Student: Which surface of the target, a Neisseria tail terminator, does this minibinder cover?

Tutor: It covers several strands bearing aromatic side chains, flanked by a histidine-containing loop with a short helix and by a partly acidic loop. All structures and binding effects here are computed, not measured.

Student: The target sequence is MIDREAIYTALFAKLQTAGGFKTYSRHLRHWDDVAPHEQPALFLSPVEETVQPHTATGSRYLMRANVYVYVHSDNTPSVELNRRLDALTQTMNTPHPITGQTTLPVPGVERCRIEGQIEMDEGLFGEQAFAVVPIVMLVTDAA

The starting binder, our first reference, is RREFLDRYLRRLRRYFRRRGRGNSPEFRRRFDRFERKLYEIADRSEDDEQFLRRFRILEKIFLQAERDDR

A model of the two together, with the target as the first chain:
Amino acid sequence: MIDREAIYTALFAKLQTAGGFKTYSRHLRHWDDVAPHEQPALFLSPVEETVQPHTATGSRYLMRANVYVYVHSDNTPSVELNRRLDALTQTMNTPHPITGQTTLPVPGVERCRIEGQIEMDEGLFGEQAFAVVPIVMLVTDAA
Amino acid sequence: RREFLDRYLRRLRRYFRRRGRGNSPEFRRRFDRFERKLYEIADRSEDDEQFLRRFRILEKIFLQAERDDR
């Protein structure tokens, strides 16, 4: 059996090691409810899971989550957004130098990284820039 | 753009009413804010591609934030 809360707790902890954010939460807030002094802000939310049989008693899970990033700046929020995205990418997608893996310290998690389309915009919310960063996790229940 | 939003927002209001979420003053304030921003991007977007990209992002954020509120 996999432990979803342990996985999300570990993912959230790993995201925080990227640094440079004033707010970290697992509860996404509306853009107008996040004050400029609370930004850069990072939010983590689960999206979906695909479950398939793997062994007679175990399953393989493709788990998807989104990281939401808000950045406020009086001048060029896109510069700070790029810096935050670079930090997240380095944190999530740099392979471990010995194992070659991008994973979490939770049994069964074989891969956890940024994968897919990063959606970005500036000026949509005034002096904010934002991004939606997709996280993909491959998790196997080894029975 | 505006006709698309009119139809979309009618469907979305109906969806939330069926789930019992449409009566809260806080929800109505958040929904009005979302609605105003959607019409703003319909007016200000350079082309339909930019409008749809911004629409999808706004929709994603709004729906997820409402889910997380409870």
């Amino acid at each position: 059996m996999i432990d979803r809360e342990a996985i999300y707790t570990a993912l959230f902890a790993k995201l925080q090691t990227a640094g440079g954010f004033k707010t970290y939460s697992r509860h996404l807030r509306h853009w107008d409810d996040v004050a400029p002094h609370e930004q850069p802000a990072l939010f983590l939310s689960p999206v979906e899971e695909t479950v398939q049989p793997h062994t007679a008693t175990g399953s393989r899970y493709l788990m998807r989550a989104n990281v939401y990033v808000y950045v406020h700046s009086d001048n060029t929020p896109s510069v700070e957004l790029n810096r935050r995205l670079d930090a997240l990418t380095q944190t999530m997608n740099t392979p471990h130098p010995i194992t070659g893996q991008t994973t979490l310290p939770v049994p069964g998690v074989e891969r956890c990284r940024i994968e897919g389309q990063i959606e970005m915009d500036e000026g949509l919310f005034g002096e904010q820039a934002f991004a939606v960063v997709p996280i993909v996790m491959l998790v196997t229940d080894a029975a | 753009r505006r006709e698309f939003l009119d139809r979309y927002l009618r469907r979305l209001r109906r969806y939330f009413r069926r789930r019992g979420r449409g009566n809260s003053p806080e929800f109505r304030r958040r929904f009005d804010r979302f609605e105003r921003k959607l019409y703003e991007i319909a007016d200000r977007s350079e082309d339909d591609e930019q409008f749809l990209r911004r629409f999808r992002i706004l929709e994603k954020i709004f729906l997820q934030a409402e889910r997380d509120d409870r």

What does the binder change R29→F/F62→V/E66→D do?

Tutor: Predicted affinity decreases. In the reference, helix 2's R29 grazes target D33, while helix 3's F62 and E66 lie against target H30, E66 with a hydrogen bond. Smaller side chains may not reach that histidine, but the design cannot be placed reliably.

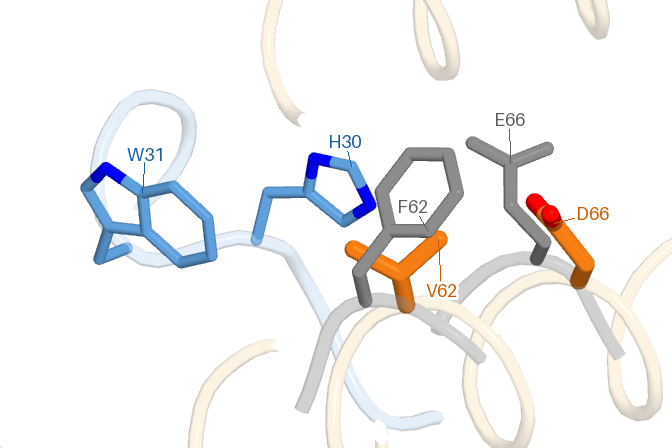
F62→V/E66→D near target H30 and W31, with old side chains gray, new ones orange and target residues blue. The close-ups each come from a single predicted structure, whose polar contacts are dashed; some don't hold up in repeat predictions, and the text doesn't count them.

Student: And F62→Y/A65→G, both in helix 3?

Tutor: It comes out behind in the prediction, with no dependable binding geometry. Both original residues touch target H30, and A65 also meets target L28. Glycine removes that methyl group and may loosen the helix.

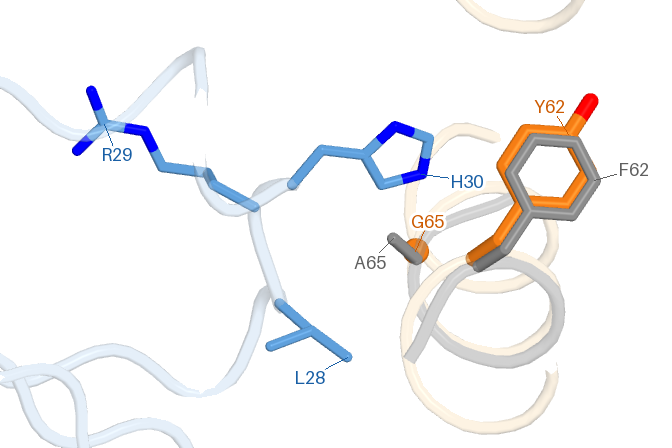
F62→Y/A65→G beside target L28, R29 and H30.

Student: What about K37→L/K60→Y/F62→L?

Tutor: Predicted affinity falls sharply, and the new contacts are uncertain. Helix 2's K37 normally touches target W31 and hydrogen-bonds to the target's L124 backbone, while helix 3's K60 pairs with target E119. Leucine cannot make that bond, nor tyrosine that salt bridge.

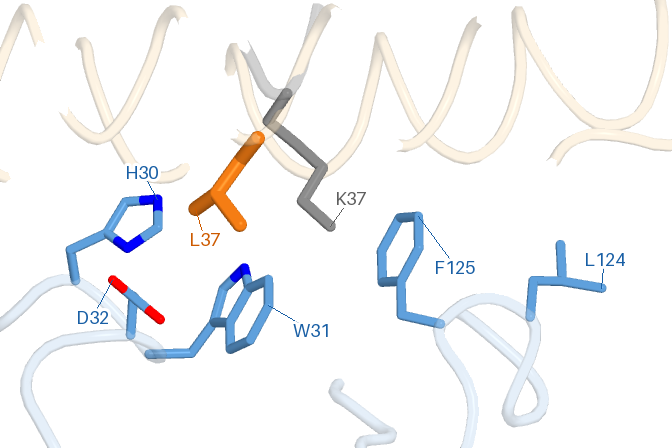
K37→L near target W31, L124 and F125.

Student: How does I57→K/F62→Q/D68→Y fare?

Tutor: Far behind in the prediction, without a trustworthy placement. On helix 3, I57 rests against target E119 and F130, and D68 hydrogen-bonds to target S45 and the L28 backbone. Polar groups at greasy positions, or bulk at a polar anchor, could be responsible.

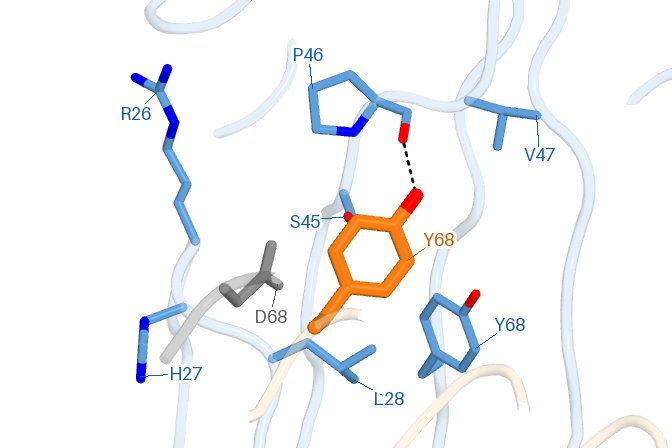
D68→Y near target H27, L28 and S45.

Student: And R33→S/I41→A/I57→L?

Tutor: Predicted affinity rises greatly, and this becomes the reference. On helix 2, S33 trades salt bridges with target D32 and D33 for a hydrogen bond to target W31, and A41 mostly withdraws from target L124. L57 exchanges target F130 for M120, D121 and V132. Binder F34 now meets target W31, and binder R30 pairs with target D33, though binder K37 and R53 lose polar contacts. Smaller side chains may let helix 2 settle better, but no single change can take the credit.

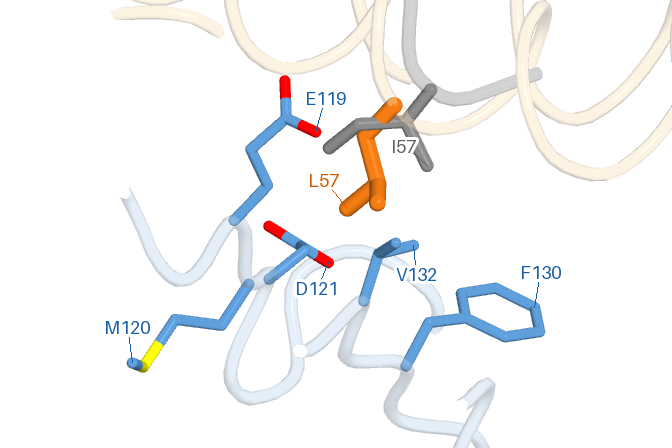
I57→L among target E119, M120, D121, F130 and V132.

Student: What happens with K37→A/L58→E/F62→I?

Tutor: Predicted affinity decreases steeply, leaving the pose unclear. In the reference all three contact target W31, and K37 and helix 3's L58 also meet target F125 and F130. Stripping away hydrocarbon and adding a carboxylate probably suits this aromatic cluster poorly.

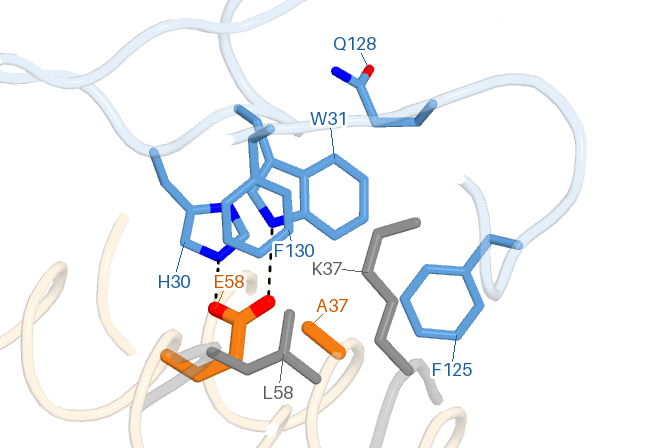
K37→A/L58→E near target W31, F125 and F130.

Student: And F34→D/L57→N/D68→L?

Tutor: The prediction puts it far behind and offers no reliable complex. Helix 2's F34 covers target W31 and L57 reaches target V132, so polar replacements likely weaken that packing. Leucine also lacks D68's hydrogen-bonding side chain.

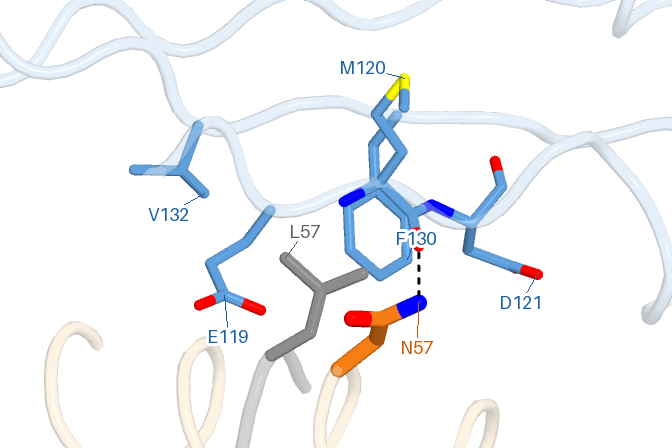
L57→N near target E119, M120 and V132.

Student: What about S33→N/A65→G?

Tutor: Predicted affinity falls a long way, and the binder's position is uncertain. Asparagine might fit less well where serine bonds to target W31, or glycine might give up useful contact with target L28 and H30.

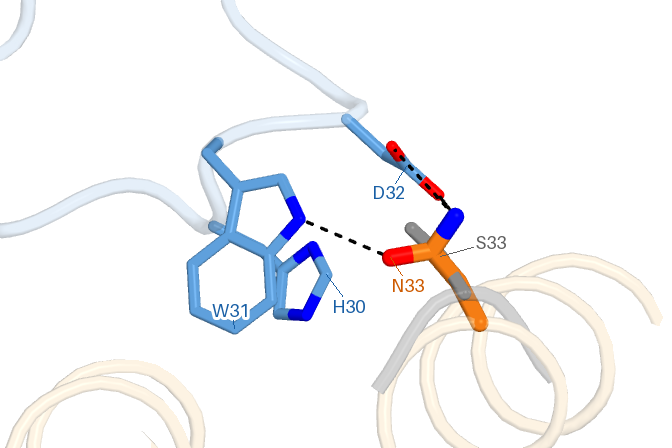
S33→N beside target H30, W31 and D32.

Student: And F62→L/D68→Q?

Tutor: Predicted affinity decreases. L62 only skims target H30 and W31, which phenylalanine covers. Q68 keeps a bond to the target's L28 backbone and adds one to S45, but is uncharged. The lost ring or the lost charge may explain it.

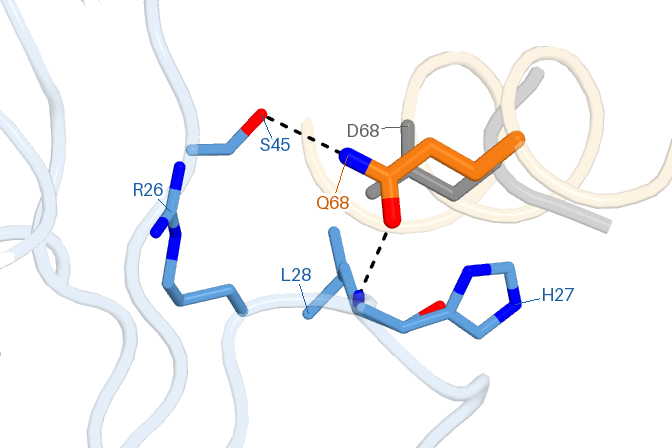
D68→Q near target H27, L28 and S45.

Student: How about A41→L/R54→K/K60→M?

Tutor: It comes out well behind in the prediction. L41 leans on target F125, and helix 3's K54 adds polar contacts with target M120 and E122. M60 still touches target V132 but forfeits the E119 salt bridge. That loss may matter, though the contacts alone hardly explain such a drop.

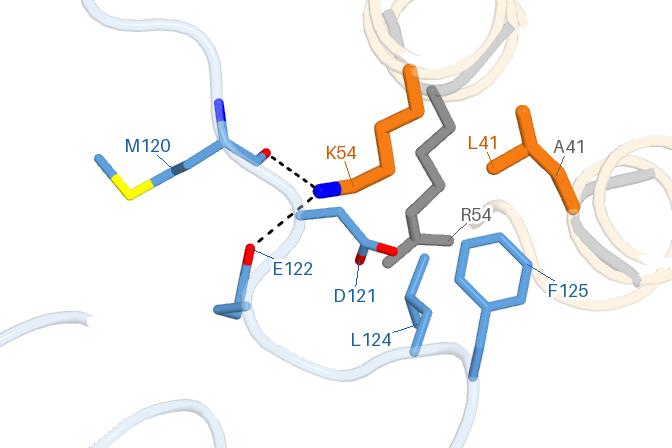
A41→L/R54→K near target D121, E122, L124 and F125.

Student: And R30→F/E40→K, on helix 2?

Tutor: Predicted affinity falls markedly. F30 stays against target H30 but loses the backbone hydrogen bond to it and the salt bridge to target D33. Position 40 goes from brushing target F125 to no lasting contact. I infer that this acidic edge prefers arginine.

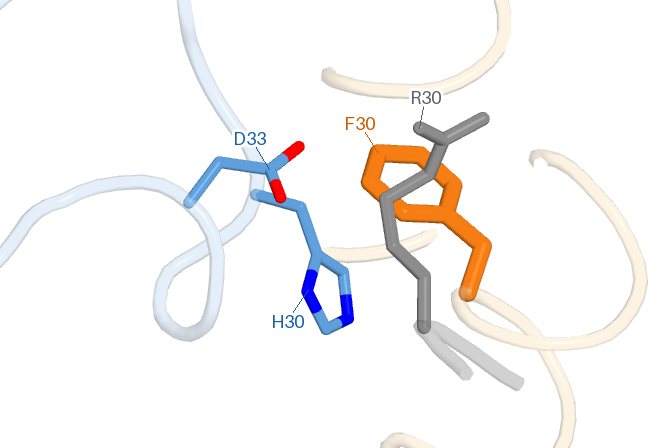
R30→F beside target H30 and D33.

Student: What does K60→R/A65→L do?

Tutor: Predicted affinity decreases. R60 preserves the pairing with target E119, and L65 adds contact with target R29. However, binder R30 loses its salt bridge, F62 leaves target H30, and D68 loses its bond to the target's L28 backbone. The new side chains may displace their neighbors.

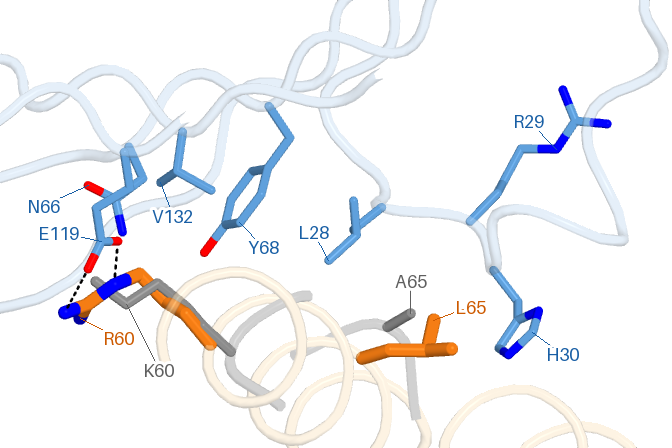
K60→R/A65→L near target L28, R29, H30, E119 and V132.

Student: And K60→S/D68→L?

Tutor: This one comes out behind in the prediction. S60 gives up target E119 and scarcely reaches V132. L68 touches target L28 without hydrogen-bonding. Losing polar anchors at both places is the likely cost.

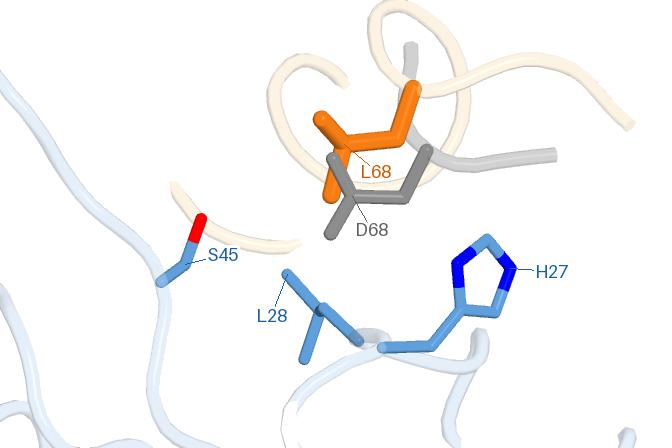
D68→L near target H27, L28 and S45.

Student: What about A41→R/I61→E/Q64→V?

Tutor: Predicted affinity decreases greatly. R41 gains a salt bridge with target D121. On helix 3, I61 nestles among target W31, Y68, Y70, F130 and V132; glutamate hydrogen-bonds there but sheds much of that packing. V64 loses target S45 and Y68. The new bonds probably cannot repay burying a charge.

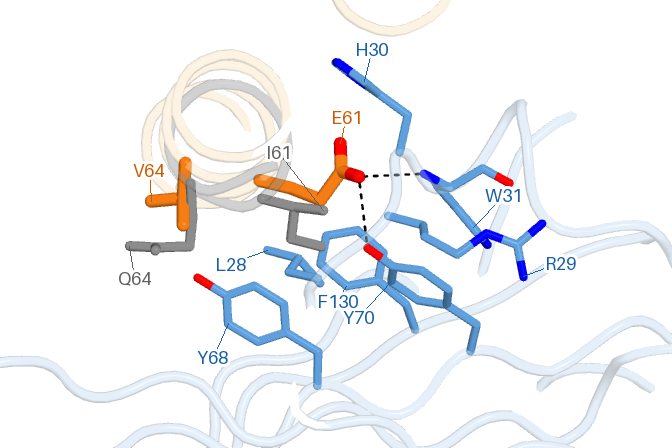
I61→E/Q64→V among target L28, W31, Y68, Y70 and F130.

Student: And D6→A/A65→Q?

Tutor: Predicted affinity increases, making this the reference. Q65 retains target L28 and H30 and adds target R29, although binder R30 loses its salt bridge. Position 6, on helix 1, has no steady target contact either way, but alanine could stabilize that helix. Leucine at 65 also reaches target R29, so that contact alone is no clear explanation.

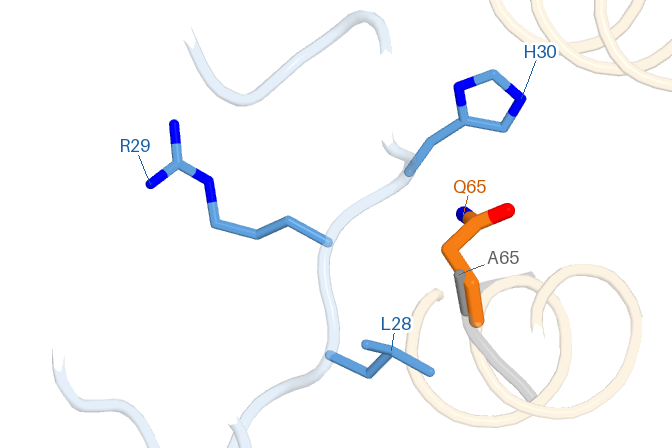
A65→Q beside target L28, R29 and H30.

Student: How does Q50→Y/L58→M/D68→M fare?

Tutor: Predicted affinity falls. Helix 3's Y50 picks up target L124, but M58 loses target F125. M68 touches target H27 and L28 while surrendering the hydrogen bonds to L28 and S45. The added hydrophobic contact apparently does not compensate.

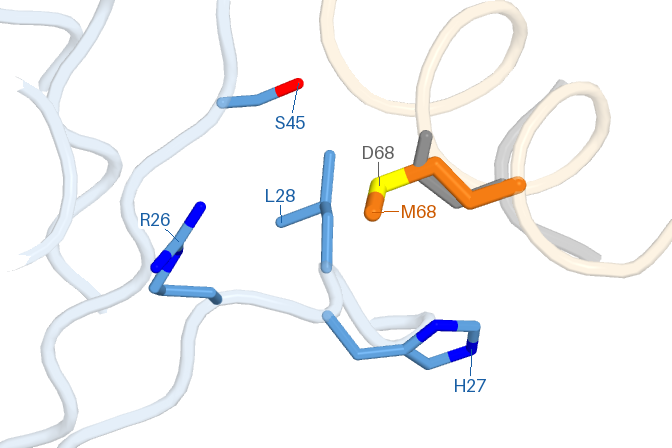
D68→M near target H27, L28 and S45.

Student: And R29→Q/K60→Y/F62→L?

Tutor: It lands far behind in the prediction, with no credible pose. It removes the charges that pair with target D33 and E119, along with the ring against target H30 and W31. Any of these could contribute.

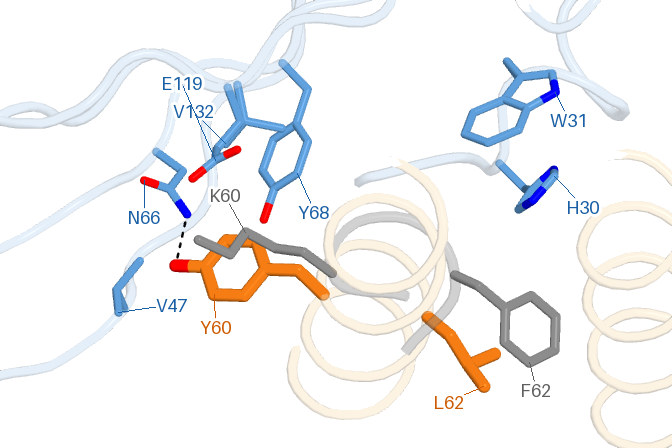
K60→Y/F62→L near target H30, W31, E119 and V132.

Student: What about R54→L/Q65→A/D68→E?

Tutor: It comes out ahead in the prediction and becomes the reference. Where R54 touches just target L124, leucine also meets D121, E122 and F125. A65 relinquishes target R29. E68 keeps the charge and both hydrogen bonds, and rests against target L28. Binder R29 and R30 gain salt bridges with target D32 and D33, respectively. Better packing at 54 is a plausible contributor, but is not isolated.

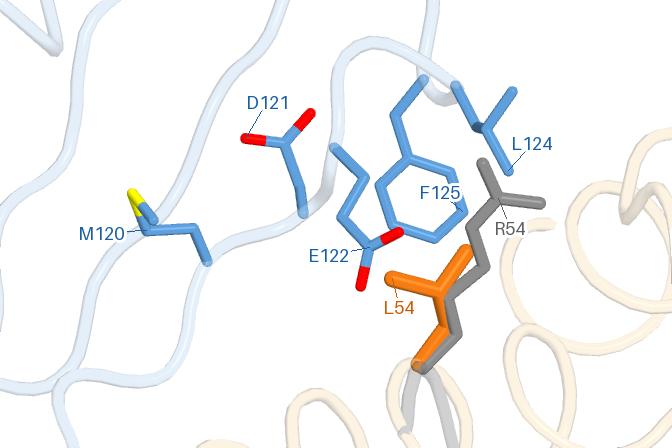
R54→L among target D121, E122, L124 and F125.

Student: And A41→S/L54→Y/I61→R?

Tutor: Predicted affinity falls steeply, and the placement is unresolved. A41 and L54 both touch target F125, where a hydroxyl or a larger ring may fit poorly. Arginine at 61 would put a charge among the target's aromatics.

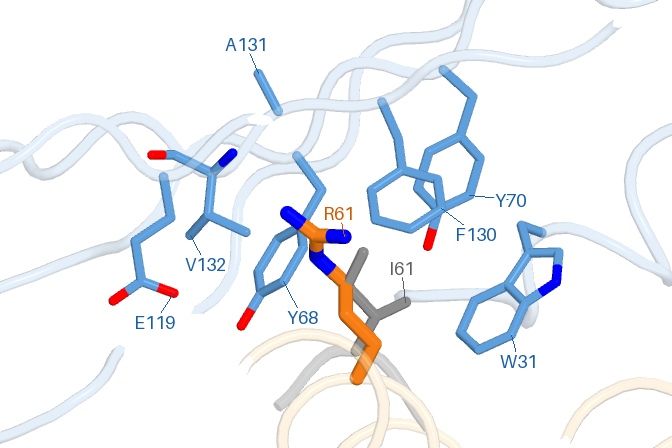
I61→R among target W31, Y68, Y70, F130 and V132.

Student: Which design is best overall?

Tutor: The current reference, which carries D6→A/R33→S/I41→A/R54→L/I57→L/D68→E. It is far ahead of the start in predicted affinity, with a confidently modelled interface.

Its sequence is RREFLARYLRRLRRYFRRRGRGNSPEFRRRFDSFERKLYEAADRSEDDEQFLRLFRLLEKIFLQAEREDR

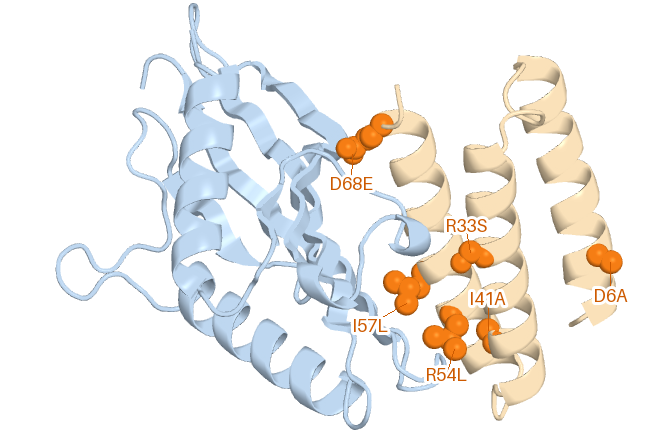
The final complex, with the target pale blue, the binder pale orange and side chains that differ from the start as orange spheres.

Student: So what does this target want from a binder?

Tutor: The predictions favor a hydrophobic center, with binder F34, L58, I61, F62 and the long chain of K37 gathered around target W31 and neighboring aromatics. Leucines at binder 54 and 57 suit the target stretch from E119 to F125. Small residues are favored at binder 33 and 41, specifically serine and alanine, while 65 accepts alanine or glutamine.

Around the rim, they favor binder R29 and R30 facing target D32 and D33, K60 facing target E119, Q64 bonding to target S45, and an acidic residue at 68 bonding to target S45 and the L28 backbone.

They disfavor charges at 58 or 61, polar residues at 34 or 57, glycine at 65, hydrophobic residues at 68, and replacing F62 or K60. Since every design combines changes, each of these preferences is an inference.